Designing a minibinder against a Streptomyces pyridoxamine 5'-phosphate oxidase

The binder covers a surface of the oxidase made mostly of beta strands, where nonpolar side chains lie among charged ones, with loops at the edges. The binder has 63 residues and three helices, and its first helix makes most of the contacts. Every structure and every change in binding described here is computed, not measured.

Target sequence: MYANDGFRELDRQECLQLLAKVPVGRIVHTRQALPAVLPVNFALDGDGTVLLRTSAASELVRAIHGSVVAFEADQVDPDTQSGWSVVVTGAATVVTDAAEHERLVRTGPRSWAPAPHEVFVRIAPELVTGRELVGGRSLYGLTP

Starting binder: SKKRKLQIFLMRSFVDVYMFLRFSPGNSEETLKEAKKMLKEIFKALKKKAKEKGVPYEDIFKN

Computed backbone of the complex, before any changes:
């Protein structure tokens, strides 16, 4: 193998194609000036918007509505030690249009845990960045 | 906006800290020390960028 132990930066189209391959990622937001991270089910809308499905009563919805957040998804193959990581960063907004909500109930991400009052949250793809690890090293496997 | 770009920088930087912790042993004192150092450098850089762009630092943490 060529001795390239680094990573390849991915363009936007590559990032969006990779995001379509996994159903779970992590939302990153600020709580009292510190990072807060939660796993979430997601899907992509046709324009690269990240769609989350969660409970309307959840602390997450209150924390992120109207805020800039990040969403990260990855896939790392432990056998080949190769993989990718994609981050979508932008404003998070709750879907309030009833017709759009009904559409998303039918076609959006599956619920991880059913709840009586689910909502959808959109994360605008204001910045999309990604890395592909070549040569079997972890994308963030820097050892202390 | 200038504020929005700083908020995006902060969120991207938080992802870097999270990914570092995720792929490091969780009970290592050295890993935790490095994560704290990363956070300090992130906030130092954020303050510098806010000053350069003329954005009040506290506004970055408002919706």
């Amino acid at each position: 193998m060529y001795a390239n132990d680094g990573f390849r930066e991915l363009d936007r189209q590559e990032c969006l194609q990779l995001l379509a391959k996994v159903p779970v990622g992590r939302i990153v937001h600020t709580r009292q000036a510190l990072p807060a991270v939660l796993p979430v089910n997601f899907a992509l809308d046709g324009d690269g918007t990240v769609l989350l499905r969660t409970s309307a009563a959840s602390e997450l919805v209150r924390a992120i509505h109207g805020s800039v957040v990040a969403f990260e998804a990855d896939q790392v193959d432990p056998d080949t030690q190769s993989g990718w990581s994609v981050v979508v960063t932008g404003a998070a907004t709750v879907v309030t249009d009833a017709a759009e909500h009904e559409r998303l109930v039918r076609t959006g991400p599956r619920s991880w845990a059913p709840a009586p009052h689910e909502v959808f949250v959109r994360i605008a793809p204001e910045l999309v960045t990604g890395r592909e690890l070549v040569g079997g090293r972890s994308l963030y496997g820097l050892t202390p | 906006s200038k504020k929005r770009k700083l908020q995006i920088f902060l969120m991207r930087s938080f992802v870097d800290v999270y990914m570092f912790l995720r792929f490091s042993p969780g009970n290592s004192e050295e890993t935790l020390k490095e994560a704290k150092k990363m956070l300090k450098e992130i906030f130092k850089a954020l303050k510098k960028k806010a000053k350069e762009k003329g954005v009040p630092y506290e506004d970055i943490f408002k919706n």

Each step mutates the incumbent, meaning the best design so far, and is judged against it.

Step 1. With R4K, F14R and R22Y, the binder's predicted affinity falls sharply, and the variant has no reliable pose. In the starting design, binder R4 forms a salt bridge with target E126, F14 rests on target T30, L34 and P35, and R22 pairs with target E72 and D74. Placing a charge on a largely nonpolar patch or losing those acid pairings could each be costly. The starting design remains the incumbent.

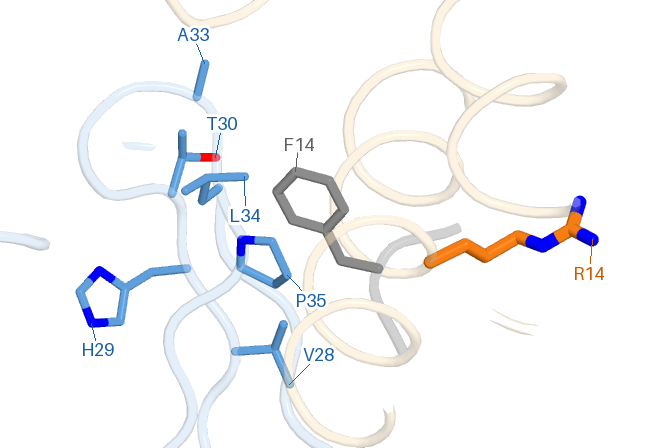
F14R, overlaid on the earlier design's pose near target T30, L34 and P35, with the old side chain gray, the new one orange and target residues blue. Each close-up shows one of several predicted models, with close polar atoms joined by dashes; the description keeps to bonds found in a majority of the models.

Step 2. Put simply, L10R, F20Y and R22E make the binder stick less tightly in the prediction, with no dependable pose. Binder L10 and F20 only graze the target, so suspicion falls on R22E, which would put an acid beside target E72 and D74. The incumbent stays.

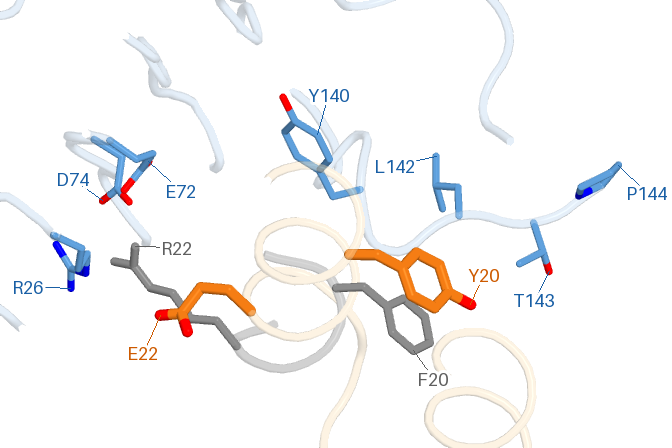
R22E and F20Y with target R26, E72, D74, Y140 and L142.

Step 3. The predicted effect of R4K, M11I and M19H on binding is an improvement. Binder K4 keeps the salt bridge to target E126. I11 retains methionine's contacts with target H29, V68 and V69 and adds A70. H19 still lies against target E72 and Y140 but now hydrogen-bonds to E72, while binder V15 loses touch with that acid. A polar partner plausibly suits E72, though no single mutation can take the credit. All three carry forward.

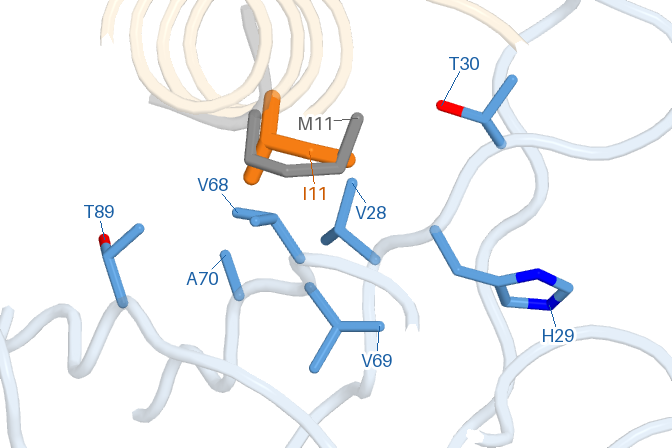
M11I with target V28, H29, V68, V69 and A70.

Step 4. With F43H, predicted affinity rises. On the binder's second helix, the phenylalanine leans on target L34; the histidine instead sits against target A33 and hydrogen-bonds to its backbone. Binder I11 also trades target V68 for V28. The gain probably comes from a ring that can both pack and satisfy a polar group on the loop. H43 joins the incumbent.

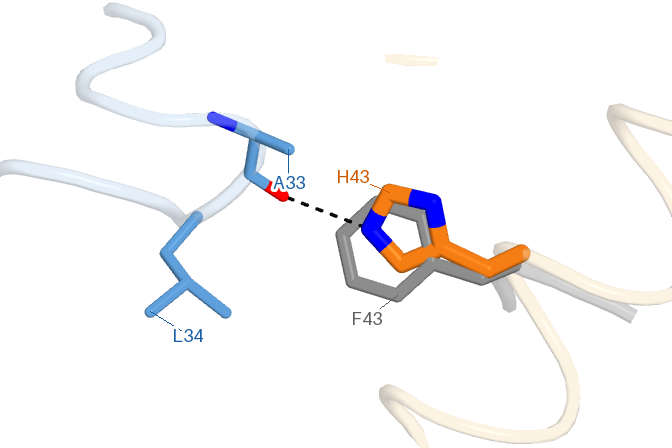
F43H with target A33 and L34.

Step 5. F20H, K37E and K47R leave the binder sticking about as tightly as before in the model. None of these positions holds a lasting contact with the target, before or after. Binder H19 gains a hydrogen bond to target S85 without evident benefit, and the mutations are not kept.

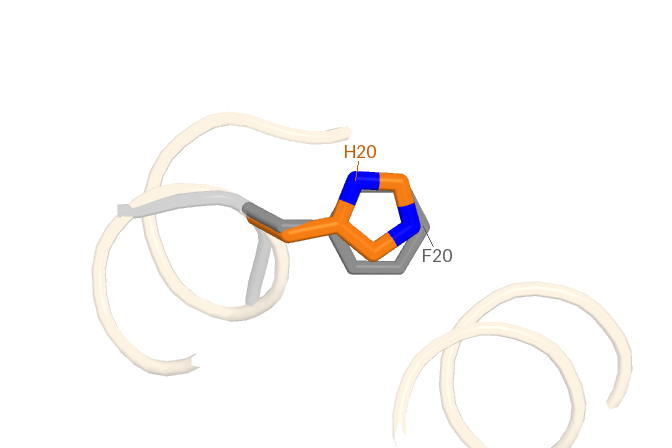
F20H, with no target residue close enough to draw.

Step 6. The effect of K4R, R12Y and F14L on predicted binding is a large reduction, and no trustworthy pose emerges. Arginine already pairs with target E126 in the starting design, so the other two mutations are likelier causes. Binder R12 normally touches target T89 and hydrogen-bonds to T129, while leucine at binder position 14 offers less surface to target T30, L34 and P35. The incumbent holds.

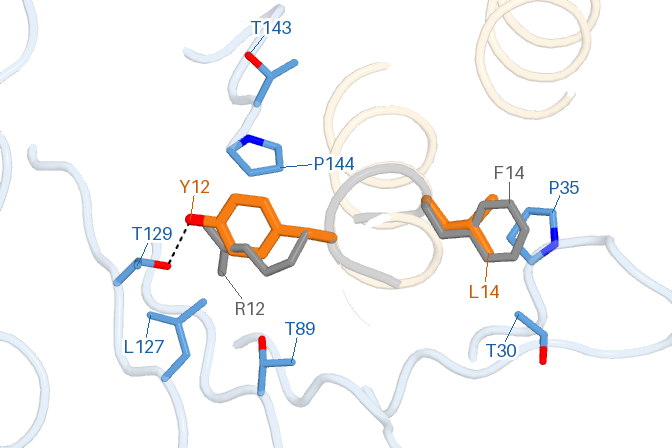
F14L and R12Y with target T30, P35, T89, L127 and T129.

Step 7. With F20H alone, computed affinity stays about where it was. Neither ring engages the target steadily, and the bond from binder H19 to target S85 reappears. The match with step 5 suggests that K37E and K47R together add little there. F20 stays.

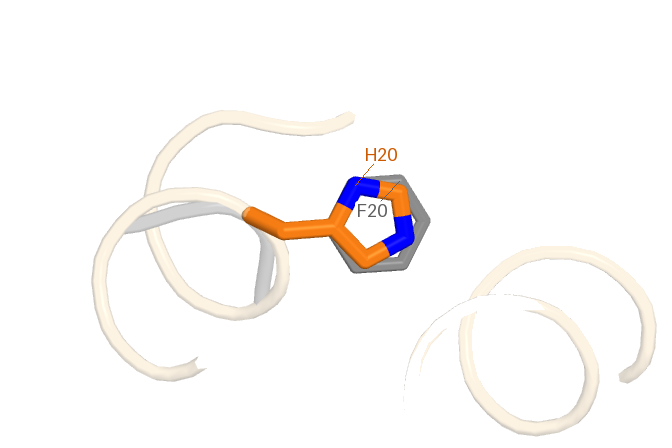
F20H on its own, with no target residue within drawing range.

Step 8. K4R, I11L and H43R are predicted to make the binder stick much less tightly, leaving its placement uncertain. The incumbent's I11 fits against target V28, H29 and V69, and H43 bonds to the backbone of target A33. Leucine's different branching or arginine's length and charge might disturb these fits, but the effects cannot be separated. Nothing carries forward.

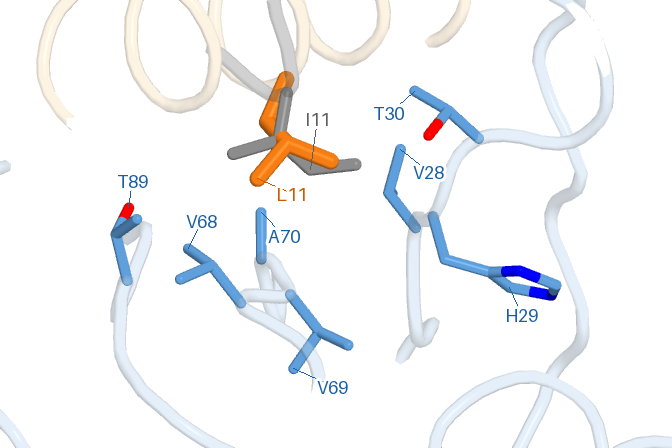
I11L with target V28, H29, V68, V69 and A70.

Step 9. For K4H, R12Y and F14W, the computed effect on binding is a steep reduction, again without a credible pose. Histidine, mostly uncharged, is a doubtful substitute for lysine opposite target E126, and tryptophan may crowd target L34 and P35. R12Y recurs from step 6, hinting that tyrosine cannot replace arginine's bond to target T129. The incumbent is unchanged.

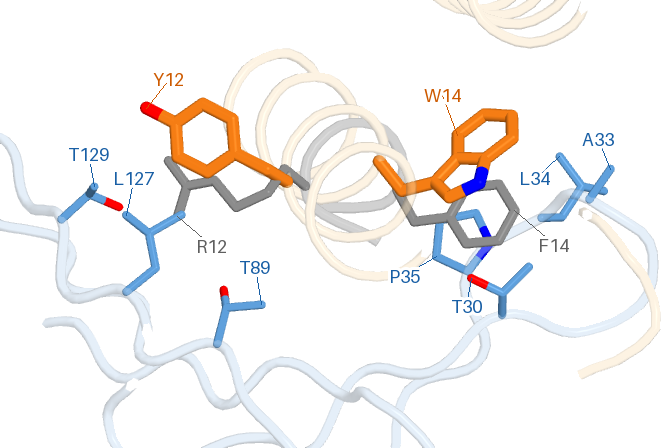
F14W and R12Y with target T30, L34, P35, T89 and T129.

Step 10. With L10K, I11L and V15A, predicted affinity drops a long way, and the binder finds no convincing position. Binder L10 only brushes target T30, but I11 and V15 both press on target V28, with V15 also reaching V87. Reshaping one and shortening the other probably loosens this central packing. All three are discarded.

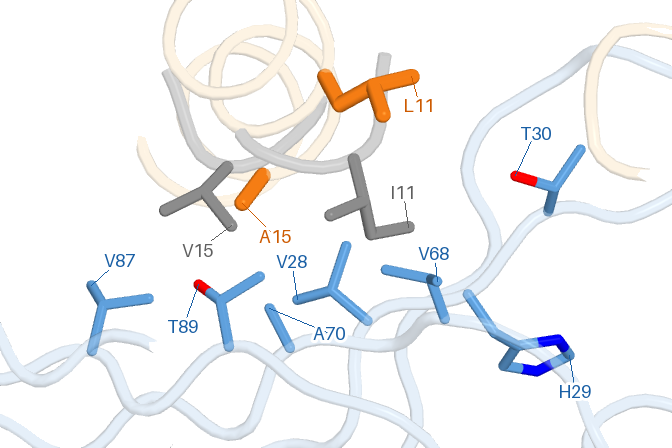
I11L and V15A, overlaid on the earlier design's pose near target V28, H29, A70 and V87.

Step 11. Put simply, S28P, T31R and K37E make the modelled binder stick more tightly. All lie on its second helix, and none makes steady contact with the target in either design. Elsewhere, binder H19 picks up packing with target Y140 and F23 with target L139, while R12 lets go of target T89. An effect on the binder's own fold is possible, but the contacts do not explain the gain. All three enter the incumbent.

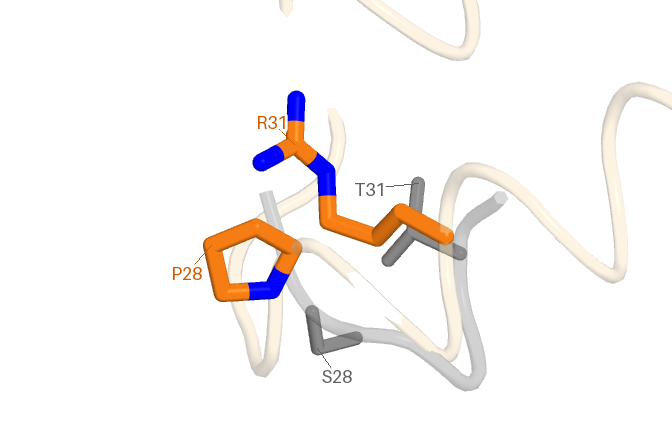
S28P and T31R, with no target residue close enough to draw.

Step 12. The predicted effect of Y18E on binding is a large reduction. Binder Y18 lies against target R26 and V37 and hydrogen-bonds to R26. The glutamate keeps only V37 and sits near the negative charge of target E72, rather than pairing with the arginine. The binder's contacts with target Y140 and L139 also vanish, and new ones from its R12 and R22 do not compensate. Lost ring packing and charge repulsion probably both contribute. Y18 stays.

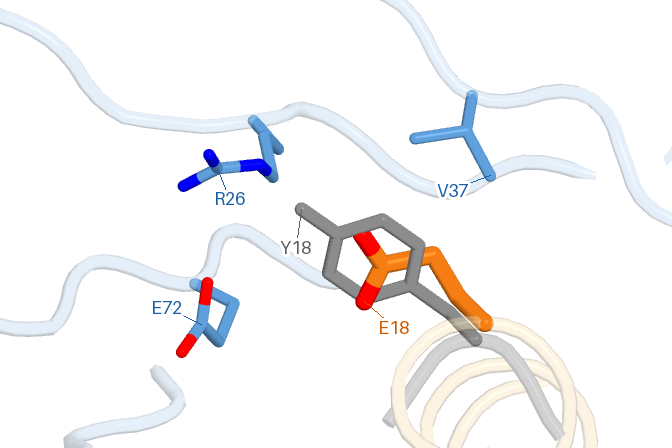
Y18E with target R26, V37 and E72.

Step 13. With K4R, I8Q and H19E, expected affinity falls steeply. Binder R4 keeps lysine's contacts, and Q8 exchanges packing on target T89 for a hydrogen bond to target E126. E19 gains a salt bridge to target R131 and a bond to S85, but loses Y140 and faces E72 with a like charge where histidine made a hydrogen bond. New polar contacts apparently cannot pay for the repulsion and lost packing, so the incumbent stands.

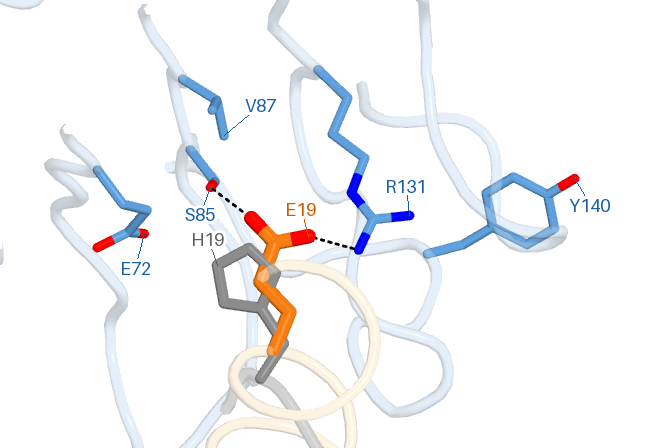
H19E with target E72, S85, R131 and Y140.

Step 14. R12K, H19F and R22I make the binder stick far less tightly in the prediction, with no settled pose. Phenylalanine cannot supply histidine's bond to target E72, isoleucine cannot pair with target D74, and lysine may fall short of target T129. Leaving both acids without these partners is a plausible cause. None is kept.

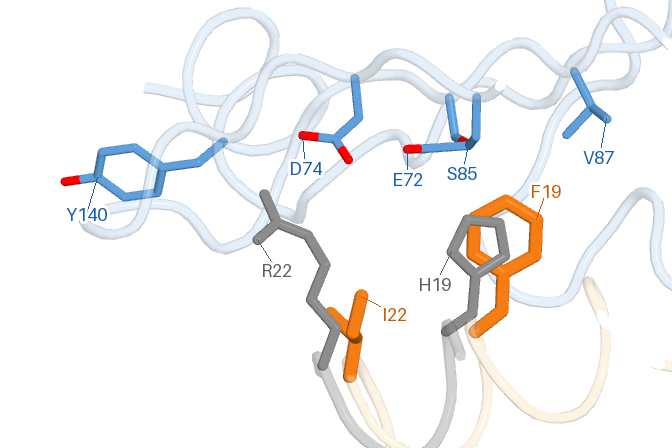
H19F and R22I with target E72, D74, S85 and Y140.

Step 15. The modelled effect of F14D, R22I and L39A on binding is a large reduction, and the pose is unresolved. Binder F14 and L39 both cover target P35, which aspartate and alanine would likely do poorly, and R22I again removes the partner of target D74. The incumbent remains.

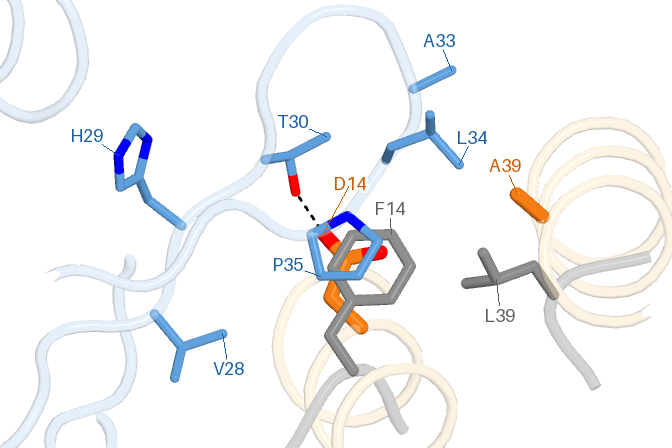
F14D and L39A with target T30, A33, L34 and P35.

Step 16. With F20G, predicted affinity is about unchanged. Binder F20 touches target L142 in this incumbent, and glycine gives that up. Binder F23 also loses target L139, while R12 regains target T89. These edge contacts seem to matter little, but the mutation brings no gain and is not kept.

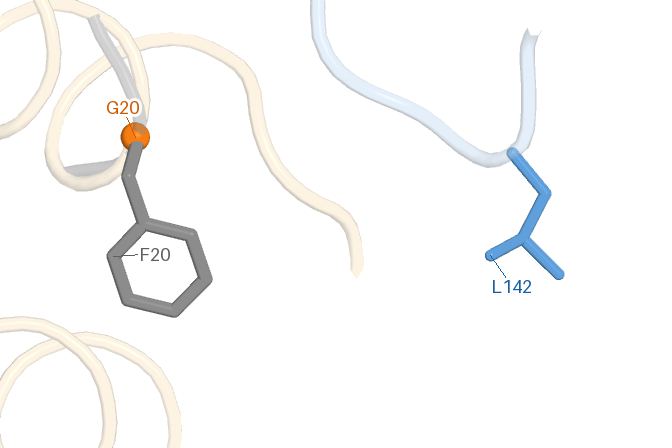
F20G with target L142.

The best design is the one from step 11, carrying R4K, M11I, M19H, S28P, T31R, K37E and F43H. It is predicted to bind far better than the starting design, with a confidently modelled interface.

Final binder: SKKKKLQIFLIRSFVDVYHFLRFSPGNPEERLKEAKEMLKEIHKALKKKAKEKGVPYEDIFKN

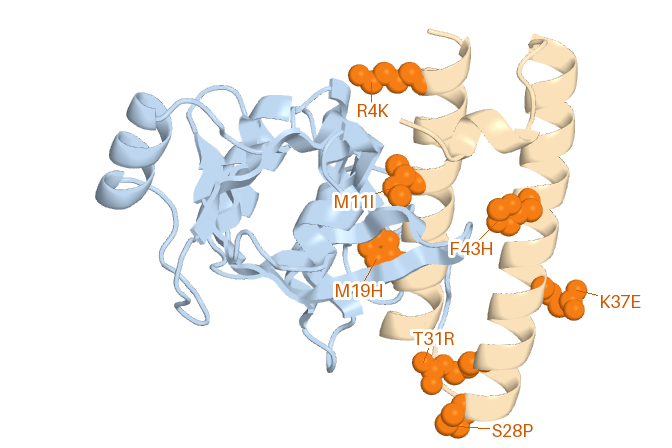
The final complex, with the target pale blue, the binder pale orange and side chains that differ from the start shown as orange spheres.

The predictions favor a nonpolar center on the binder's first helix: I11 and V15 over target V28 and its neighbors, I8 on target T89, and F14, backed by L39, over target P35. Around it they favor matched polar groups: a positive charge at binder position 4 for target E126, R12 for target T129, H19 for target E72 and R22 for target D74. The clearest single-mutation evidence supports tyrosine over glutamate at binder position 18, against target R26 and V37, and histidine over phenylalanine at 43, beside the backbone of target A33. Binder position 20 is tolerant, and the noncontacting trio P28, R31 and E37 helps as a group.

The predictions argue against acids at binder positions 18, 19 and 22, near the target's own acids. They also discourage replacing R12, F14 or R22, or putting leucine at 11, though these warnings rest on mutations tested only in combination.